# Fitting an antibody to a phage terminase small subunit

How can an antibody satisfy a row of acidic side chains while covering the hydrophobic patch beside them? That is the problem at this site on a P27 family phage terminase small subunit from Nocardiaceae, where glutamates lie among leucine, isoleucine and valine. None of these binders has been made or assayed, so all structures and binding effects are predictions.

Target: MTAADFPVIPLRRASQTPMAASTGAPEPPEWLTELGRQVWQQLASRIELTPTALGEFACYCEALAEFQESTQLLSETGLLIVDANGAPVLNPISAVRDRADRKIAAWAARFRT

Starting antibody Fv: VH: EVQLVQSGAEVKKPGESLKISCKGSGYSIRLYSIGWVRQMPGKGLEWMGIIDPDDSDTRYSPSFQGQVTISADKSITTAYLQWSSLKASDTAMYYCARGLPFNLPGRYDLWGQGTLVTVSS VL: DIVMTQTPLSSPVTLGQPASISCRSSQSLVNPLGNTQLSWLQQRPGQPPRLLIYEASKRFSGVPDRFSGSGAGTDFTLKISRVEAEDVGVYYCMQTLQFPPTFGGGTKVEIK

A model of the two together, with the target as the first chain:
């Protein structure tokens, strides 16, 4: 069996439809956390956002926010914790941060300045 | 806008069931749990139990085990406290508070406004 | 369960004067990382509890610097350097080392 080879066409940030109203940054979606909203406000004016990319950009901002918040919590609680049996285990907050890191990496080429 | 918003006050009779709610918003739900605290009239605070809304992992304080049910609906970031048969001694203010996830005892830095439950004949 | 004992039960204070609240735990609150798992909560009349201090001495975000916590091991103190009218309420210590968290009995701060 020969799989049909399709080129994977990456999403391109700057070569798409210009945002006609981009002089005022679009409003962040209401569902973002407060930290996700702050990330949006820092980044939205520095990136050419098409209307179709706004939902994905919100997810990217939330992944950055989740990475930052989980990092803060790990600094307070430690990488290792003690479970109910007294045994040392990896802090499960680290898995939340690792997931956020993978989301950031998946979107980075599209939204990185 | 980071907040916990609880359901309104309840007036009930002994033997009735009740389910009260606590909705979290403005923060990452994967990084926090929701706990329930009782304050009887004129008394101090008592921890009842805690739930991680993401996987519904639940722990009860020993004195409340079997007395109440704690549950969650992660799709709306809401935790619930439920009685199958209320007693007059359940008359109290009930608070929810945000804690660390994965049953970690945390600093509990965000509190709901409280739900007054009155149980009287 | 870790027992938390709070004194005094009531602390009437003149505006602008200091207040001091004590809390004792039945065992050490130091976790394996060396951090002390003791918090102070404020409950104003008719309001929910509010976190003031965590890890015995760390002021939570937005808490005025007139609030300070100290102590280690089993003996802890919350101080208000200059009491203001908005500081009226009940103050609780809470251990966060073990589940379930447990509270002191509360100290009522009031203006005389």
């Amino acid at each position: 069996m020969t799989a049909a080879d399709f080129p994977v066409i990456p999403l391109r940030r700057a070569s798409q439809t210009p945002m006609a109203a981009s002089t005022g940054a679009p409003e962040p979606p209401e569902w973002l956390t407060e930290l996700g909203r702050q990330v949006w406000q820092q980044l939205a004016s520095r990136i050419e956002l098409t209307p179709t990319a706004l939902g994905e950009f919100a997810c990217y901002c939330e992944a950055l926010a989740e990475f930052q918040e989980s990092t803060q919590l790990l600094s307070e609680t430690g990488l290792l914790i003690v479970d109910a049996n007294g045994a040392p285990v990896l802090n499960p907050i680290s898995a939340v941060r690792d997931r956020a890191d993978r989301k950031i990496a998946a979107w980075a080429a599209r939204f990185r300045t | 806008e980071v907040q916990l918003v609880q359901s309104g006050a309840e007036v009930k009779k002994p033997g009735e069931s009740l389910k009260i709610s606590c909705k979290g918003s403005g923060y990452s739900i994967r990084l926090y749990s929701i706990g329930w605290v009782r304050q009887m009239p004129g008394k101090g605070l008592e921890w009842m139990g805690i739930i991680d809304p993401d996987d519904s992992d639940t722990r009860y304080s020993p004195s409340f085990q079997g007395q109440v049910t704690i549950s969650a609906d992660k799709s709306i970031t809401t935790a619930y406290l439920q009685w199958s048969s209320l007693k007059a001694s359940d008359t109290a203010m009930y608070y929810c508070a945000r804690g660390l996830p994965f049953n970690l005892p945390g600093r509990y830095d965000l509190w709901g406004q409280g739900t007054l439950v009155t149980v009287s004949s | 369960d870790i027992v938390m004992t709070q004194t005094p039960l009531s602390s009437p204070v003149t505006l602008g004067q200091p207040a001091s609240i004590s809390c004792r735990s039945s065992q050490s609150l130091v976790n394996p990382l060396g951090n002390t798992q003791l918090s102070w909560l404020q409950q104003r009349p008719g309001q929910p509890p509010r976190l003031l201090i965590y890890e015995a001495s760390k002021r939570f975000s937005g808490v005025p610097d007139r609030f300070s916590g100290s102590g280690a091991g089993t003996d802890f103190t919350l101080k208000i350097s200059r009491v203001e009218a908005e500081d009226v309420g009940v103050y609780y210590c809470m251990q966060t080392l073990q589940f379930p968290p447990t509270f002191g009995g509360g100290t009522k701060v009031e203006i005389k």

Numbering is sequential along each chain, with antibody residues marked VH or VL. Each design builds on the current lead, initially the starting Fv.

## The VH loops across the helices and strands

Q: What does VH Y27L/Y32H/P101M do?

A: It is predicted to bind far worse. In the current lead, VH Y32 in CDR-H1 hydrogen-bonds to target E69 and rests against L73, VH Y27 grazes target T33, and VH P101 in CDR-H3 meets target I93. The new design has no reliable pose, and no single swap can be blamed.

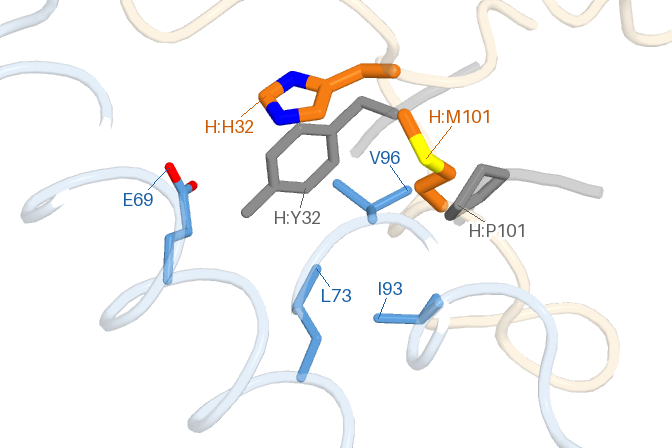
VH Y32H/P101M is overlaid on the current lead's pose, with old side chains gray, new ones orange, and target E69, L73, I93 and V96 blue. Here and below, any dashes link polar atoms that lie close in one sampled model; some don't hold up in repeat predictions, and the text doesn't count them.

Q: How does VH S33W/D54A/N103P fare?

A: By the model, it is more likely to bind, and it becomes the current lead. VH N103 in CDR-H3 has no stable contact, whereas proline lies against target I81 and D83. VH positions 33 and 54 stay off the target. Elsewhere, VH R30 gains target V96 and VH L104 gains T77 and N91, while VH Y32 loses its packing against target E69 and L73, and VH F102 against P92. Proline may stiffen the loop and add nonpolar surface, though its effect is not isolated.

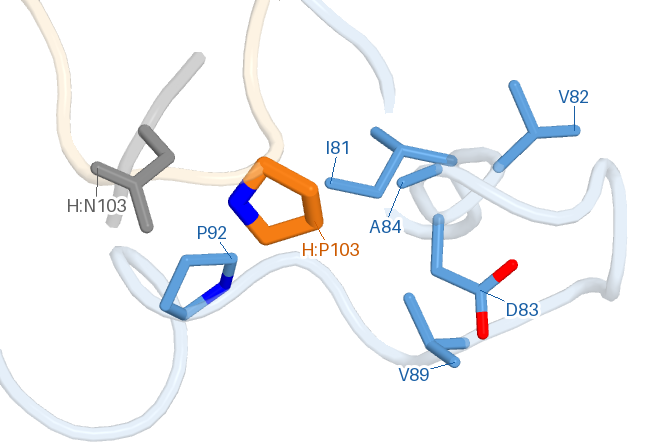
VH N103P is shown with target I81, V82, D83 and P92.

## CDR-H1 near target E66

Q: What follows from VH Y27N/R30Y?

A: Predicted binding is far worse, with no dependable pose. VH Y27 only brushes target T33, but VH R30 forms a salt bridge with target E66 and lies along V96 and R99. Tyrosine would remove the like charge near target R99 and K103, but also the salt bridge, which may matter more.

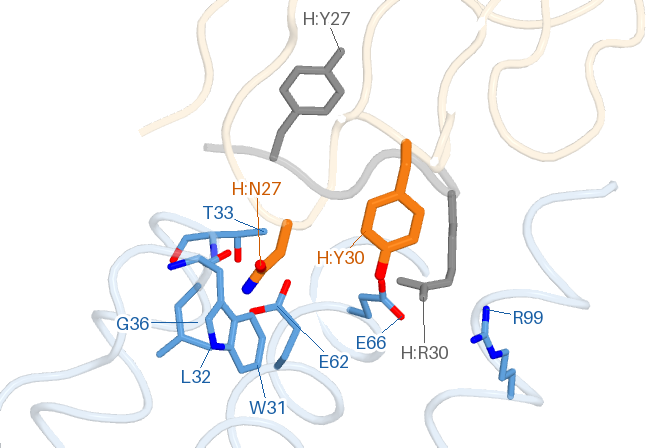
VH Y27N/R30Y is overlaid on the current lead's pose near target T33, E62, E66 and R99.

Q: How does VH R30T/L31F/P103N compare?

A: The model finds it much less likely to bind and cannot place it reliably. VH L31 nestles among target E69, S70, L73 and V96, where phenylalanine may be too bulky. The other swaps remove the arginine paired with target E66 and the proline against target I81 and D83.

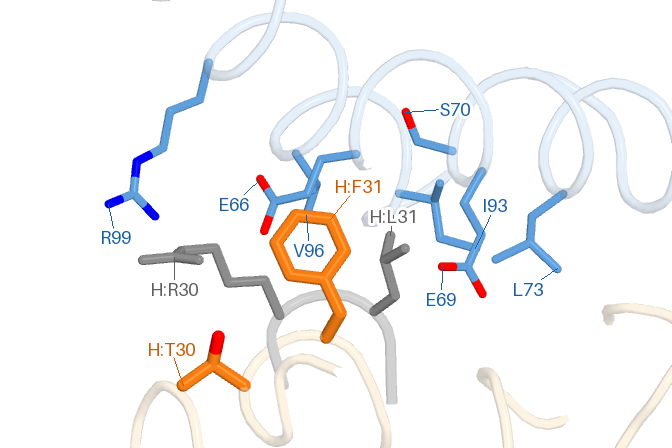
VH R30T/L31F is overlaid on the current lead's pose near target E66, S70, L73 and V96.

Q: What about VH S28Y/R30L?

A: This design is predicted to bind far worse, and its pose is uncertain. In the current lead, target E66 takes a hydrogen bond from VH S28 and a salt bridge from VH R30. A large ring and a nonpolar leucine may leave that carboxylate without partners.

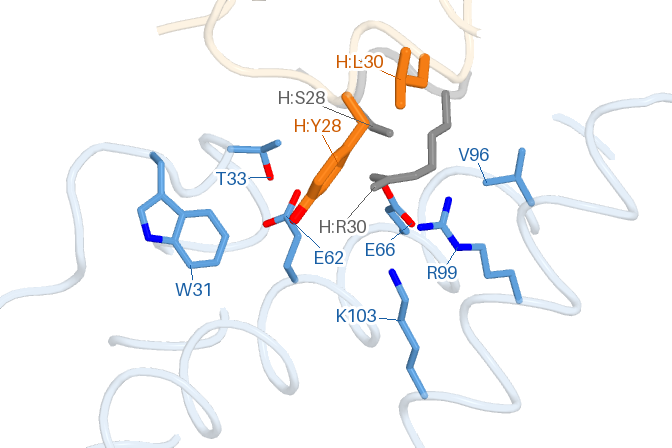
VH S28Y/R30L is overlaid on the current lead's pose near target T33, E66, V96 and R99.

## CDR-H2 and CDR-L2

Q: What happens with VH D52N and VL A56V?

A: The pair is predicted to bind better, giving a new current lead. Neither position steadily touches the target before or after. VH P103 gains contact with target P92, but the contacts do not clearly explain the improvement.

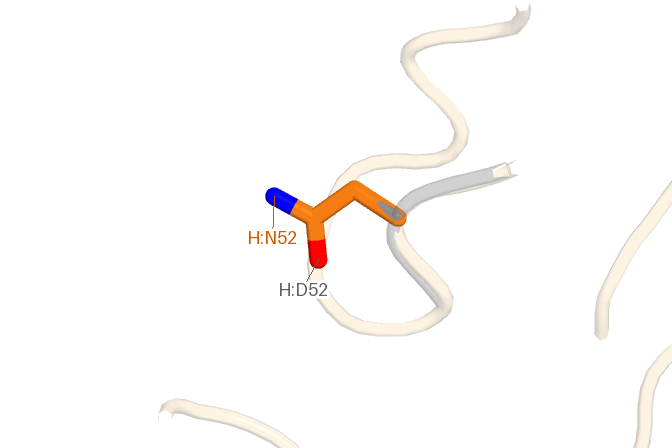
VH D52N is shown with no target residue near enough to draw.

## The loops along the acidic helix

Q: Where does VH R30T/L31I/Y32L land?

A: It is far less likely to bind, by the model, which finds no convincing pose. Threonine cannot keep the salt bridge to target E66, nor leucine the hydrogen bond to target E69. Isoleucine branches closer to the backbone than VH L31 and may fit poorly among target L73, I93 and V96.

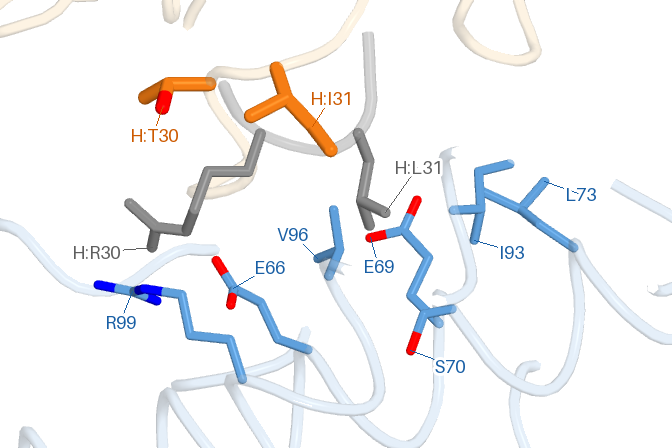
VH R30T/L31I is overlaid on the current lead's pose near target E66, L73, I93 and V96.

Q: What is the effect of VH S28R/Y32R/R107E?

A: Predicted binding is much worse, and no trustworthy pose emerges. VH S28 and Y32 hydrogen-bond to target E66 and E69, and arginines may be too long there despite their complementary charge. VH R107E also replaces the salt bridge to target E76 with a probable repulsion.

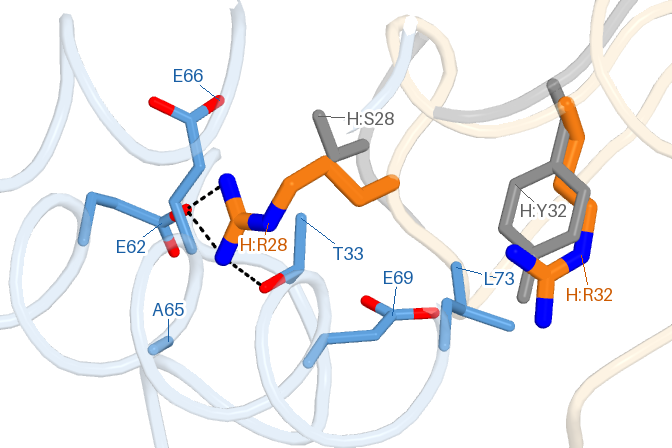
VH S28R/Y32R is shown with target E62, E66, E69 and L73.

Q: How do VH L31P and VL S61R perform?

A: The design is predicted to bind far worse. Proline keeps target L73 and V96 but gives up leucine's contacts with E69, S70 and I93, and VH R30 slips off target V96. VL position 61, in CDR-L2, has no stable contact either way, so the shrunken VH side chain is the likelier cause.

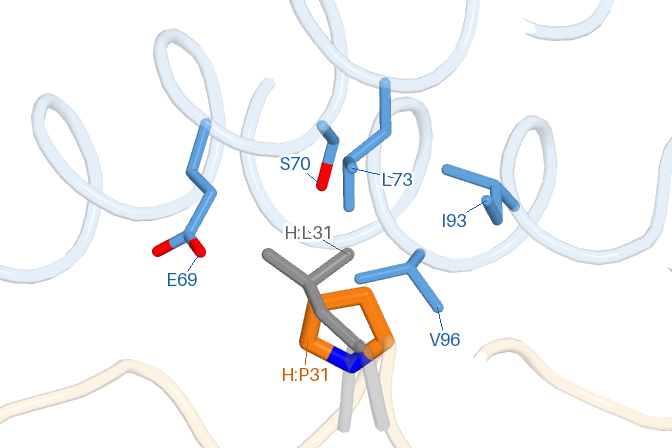
VH L31P is shown with target E69, S70, L73, I93 and V96.

Q: And VH R30T/P101L with VL N35Q?

A: Binding becomes much less likely, by the model, with no settled pose. The charge paired with target E66 is gone, and leucine may disturb the loop where VH P101 meets target P92 and I93. VL N35, in CDR-L1, has no steady contact to lose.

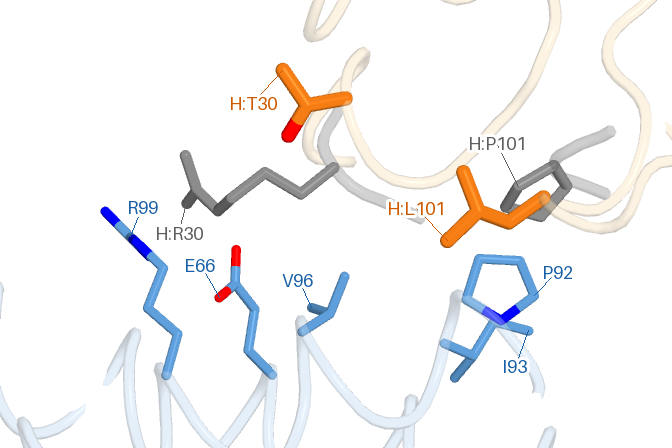
VH R30T/P101L is overlaid on the current lead's pose near target E66, P92, I93 and V96.

Q: What comes of VH S28M/R30S?

A: It is predicted to bind worse. Methionine spreads over target T33, E62, A65, E66 and E69 but lacks serine's hydrogen bond. The new VH S30 hydrogen-bonds to target E66, replacing arginine's salt bridge and packing, and VH P103 loses target P92. Broader contact apparently does not repay these losses.

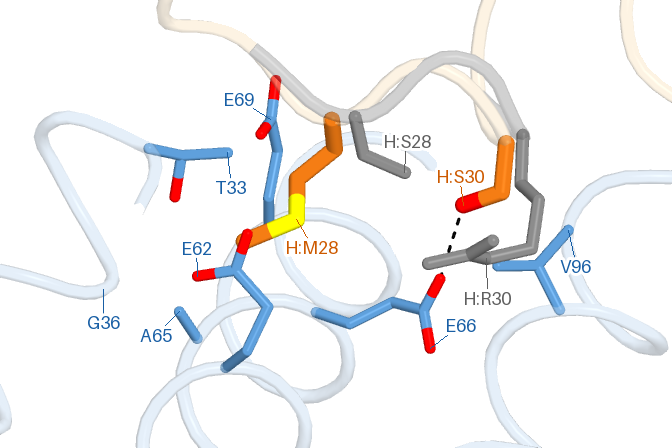
VH S28M/R30S is shown with target T33, E62, A65, E66 and E69.

Q: How does VH Y27R/Y32F turn out?

A: The model makes it far less likely to bind and leaves its placement unresolved. Phenylalanine lacks the hydroxyl that VH Y32 offers target E69. VH Y27 only skims target T33, but its ring may support the loop, so either swap could be responsible.

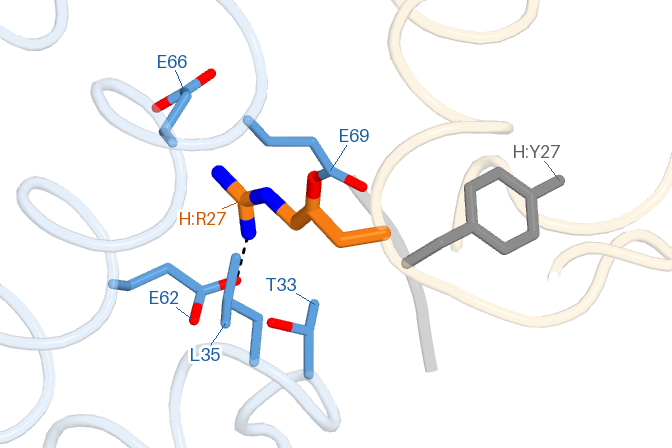
VH Y27R is shown with target T33, L35, E62, E66 and E69.

## The flanks of the site and CDR-H3

Q: What does VH G26S/L104F change?

A: Predicted binding is far worse. Serine in CDR-H1 keeps the backbone hydrogen bond to target E34 and adds a bond to R37. Phenylalanine, however, loses the hold VH L104 has on target T77, I81, N91 and I93, perhaps because the ring does not fit. VH S28, R30 and L31 also shed some packing, although VH Y32 and VL N31 and L33 gain some.

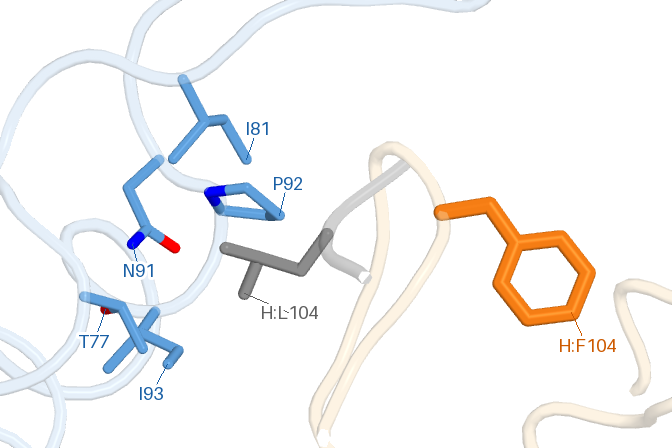
VH L104F is shown with target T77, I81, N91 and I93.

Q: What results from VH R30T with VL P32S?

A: This pair is less likely to bind, by the model. Threonine hydrogen-bonds to target E66 but lacks arginine's charge and its reach to V96 and R99, and VH S28 stops packing against target E66. In CDR-L1, proline's contact with target V82 fades to a light touch from serine. Both swaps plausibly contribute.

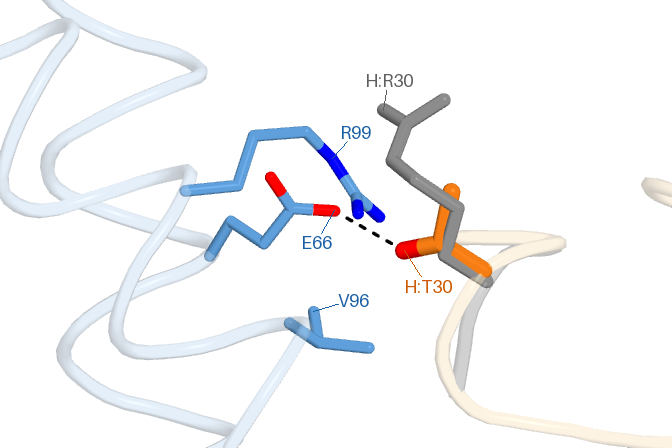
VH R30T is shown with target E66, V96 and R99.

Q: How does VH G26L/L100F do?

A: It is predicted to bind much worse and cannot be positioned with confidence. VH G26 bonds backbone to backbone with target E34, and VH L100 in CDR-H3 leans on target L73. Either spot may lack room for a large side chain.

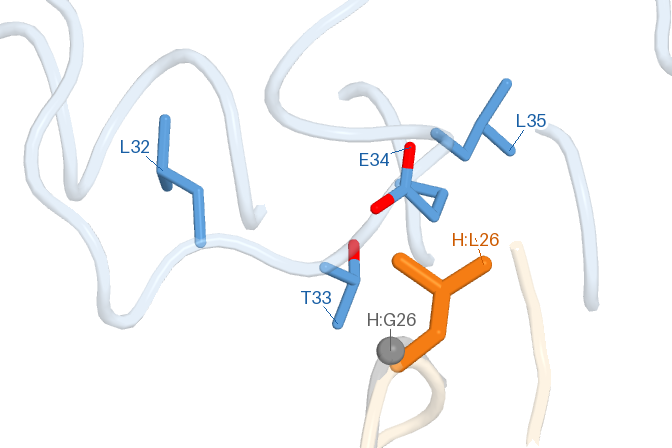
VH G26L is overlaid on the current lead's pose near target L32, T33, E34 and L35.

Q: What happens with VH L100P/F102V/P103A?

A: By the model, it is far less likely to bind. Valine settles against target I81 and P92, where VH F102 only grazes target A84 and P92, and VL L33 gains target L80. But VH positions 100 and 103 lose all steady contact, and VH L104 leaves target T77 and I81. Changing the prolines probably reshapes CDR-H3.

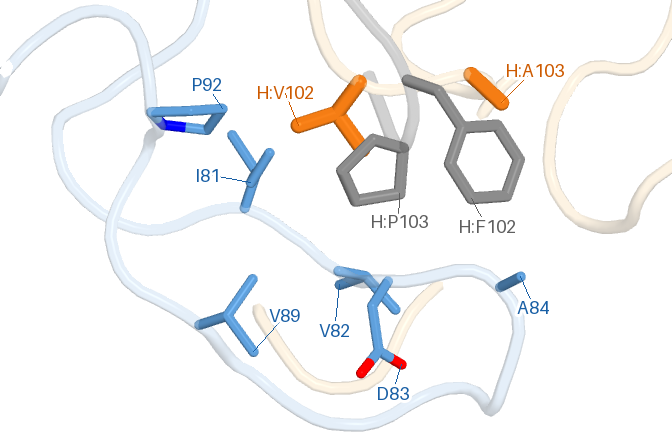
VH F102V/P103A is shown with target I81, D83, A84 and P92.

## The whole interface

The best design carries VH S33W/D52N/D54A/N103P and VL A56V. It is predicted to bind far better than the start, with moderate confidence in the modelled interface.

Final Fv: VH: EVQLVQSGAEVKKPGESLKISCKGSGYSIRLYWIGWVRQMPGKGLEWMGIINPADSDTRYSPSFQGQVTISADKSITTAYLQWSSLKASDTAMYYCARGLPFPLPGRYDLWGQGTLVTVSS VL: DIVMTQTPLSSPVTLGQPASISCRSSQSLVNPLGNTQLSWLQQRPGQPPRLLIYEVSKRFSGVPDRFSGSGAGTDFTLKISRVEAEDVGVYYCMQTLQFPPTFGGGTKVEIK

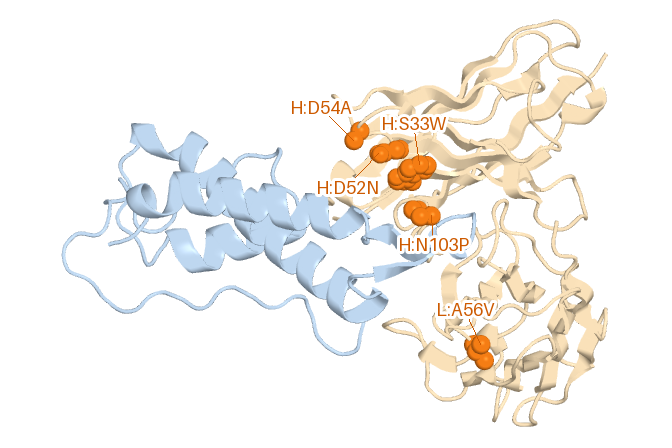
The final complex shows the target in pale blue and the antibody in pale orange, with side chains that differ from the start as orange spheres.

The predictions favor a polar partner for each contacted glutamate: the VH G26 backbone for target E34, small VH S28 and positive VH R30 for target E66, the VH Y32 hydroxyl for target E69, and positive VH R107 for target E76.

On the hydrophobic surface, they favor compact nonpolar side chains. Leucines at VH 31, 100 and 104 and prolines at VH 101 and 103 together cover target L73, I81, P92, I93 and V96, while VL P32 and L33 meet target V82.

Because swaps always come in groups, these preferences are inferences. The predictions argue against removing the salt bridges, replacing the contact leucines with aromatics or proline, and dropping the CDR-H3 prolines. They favor keeping established contacts and exploring positions that do not yet engage the target.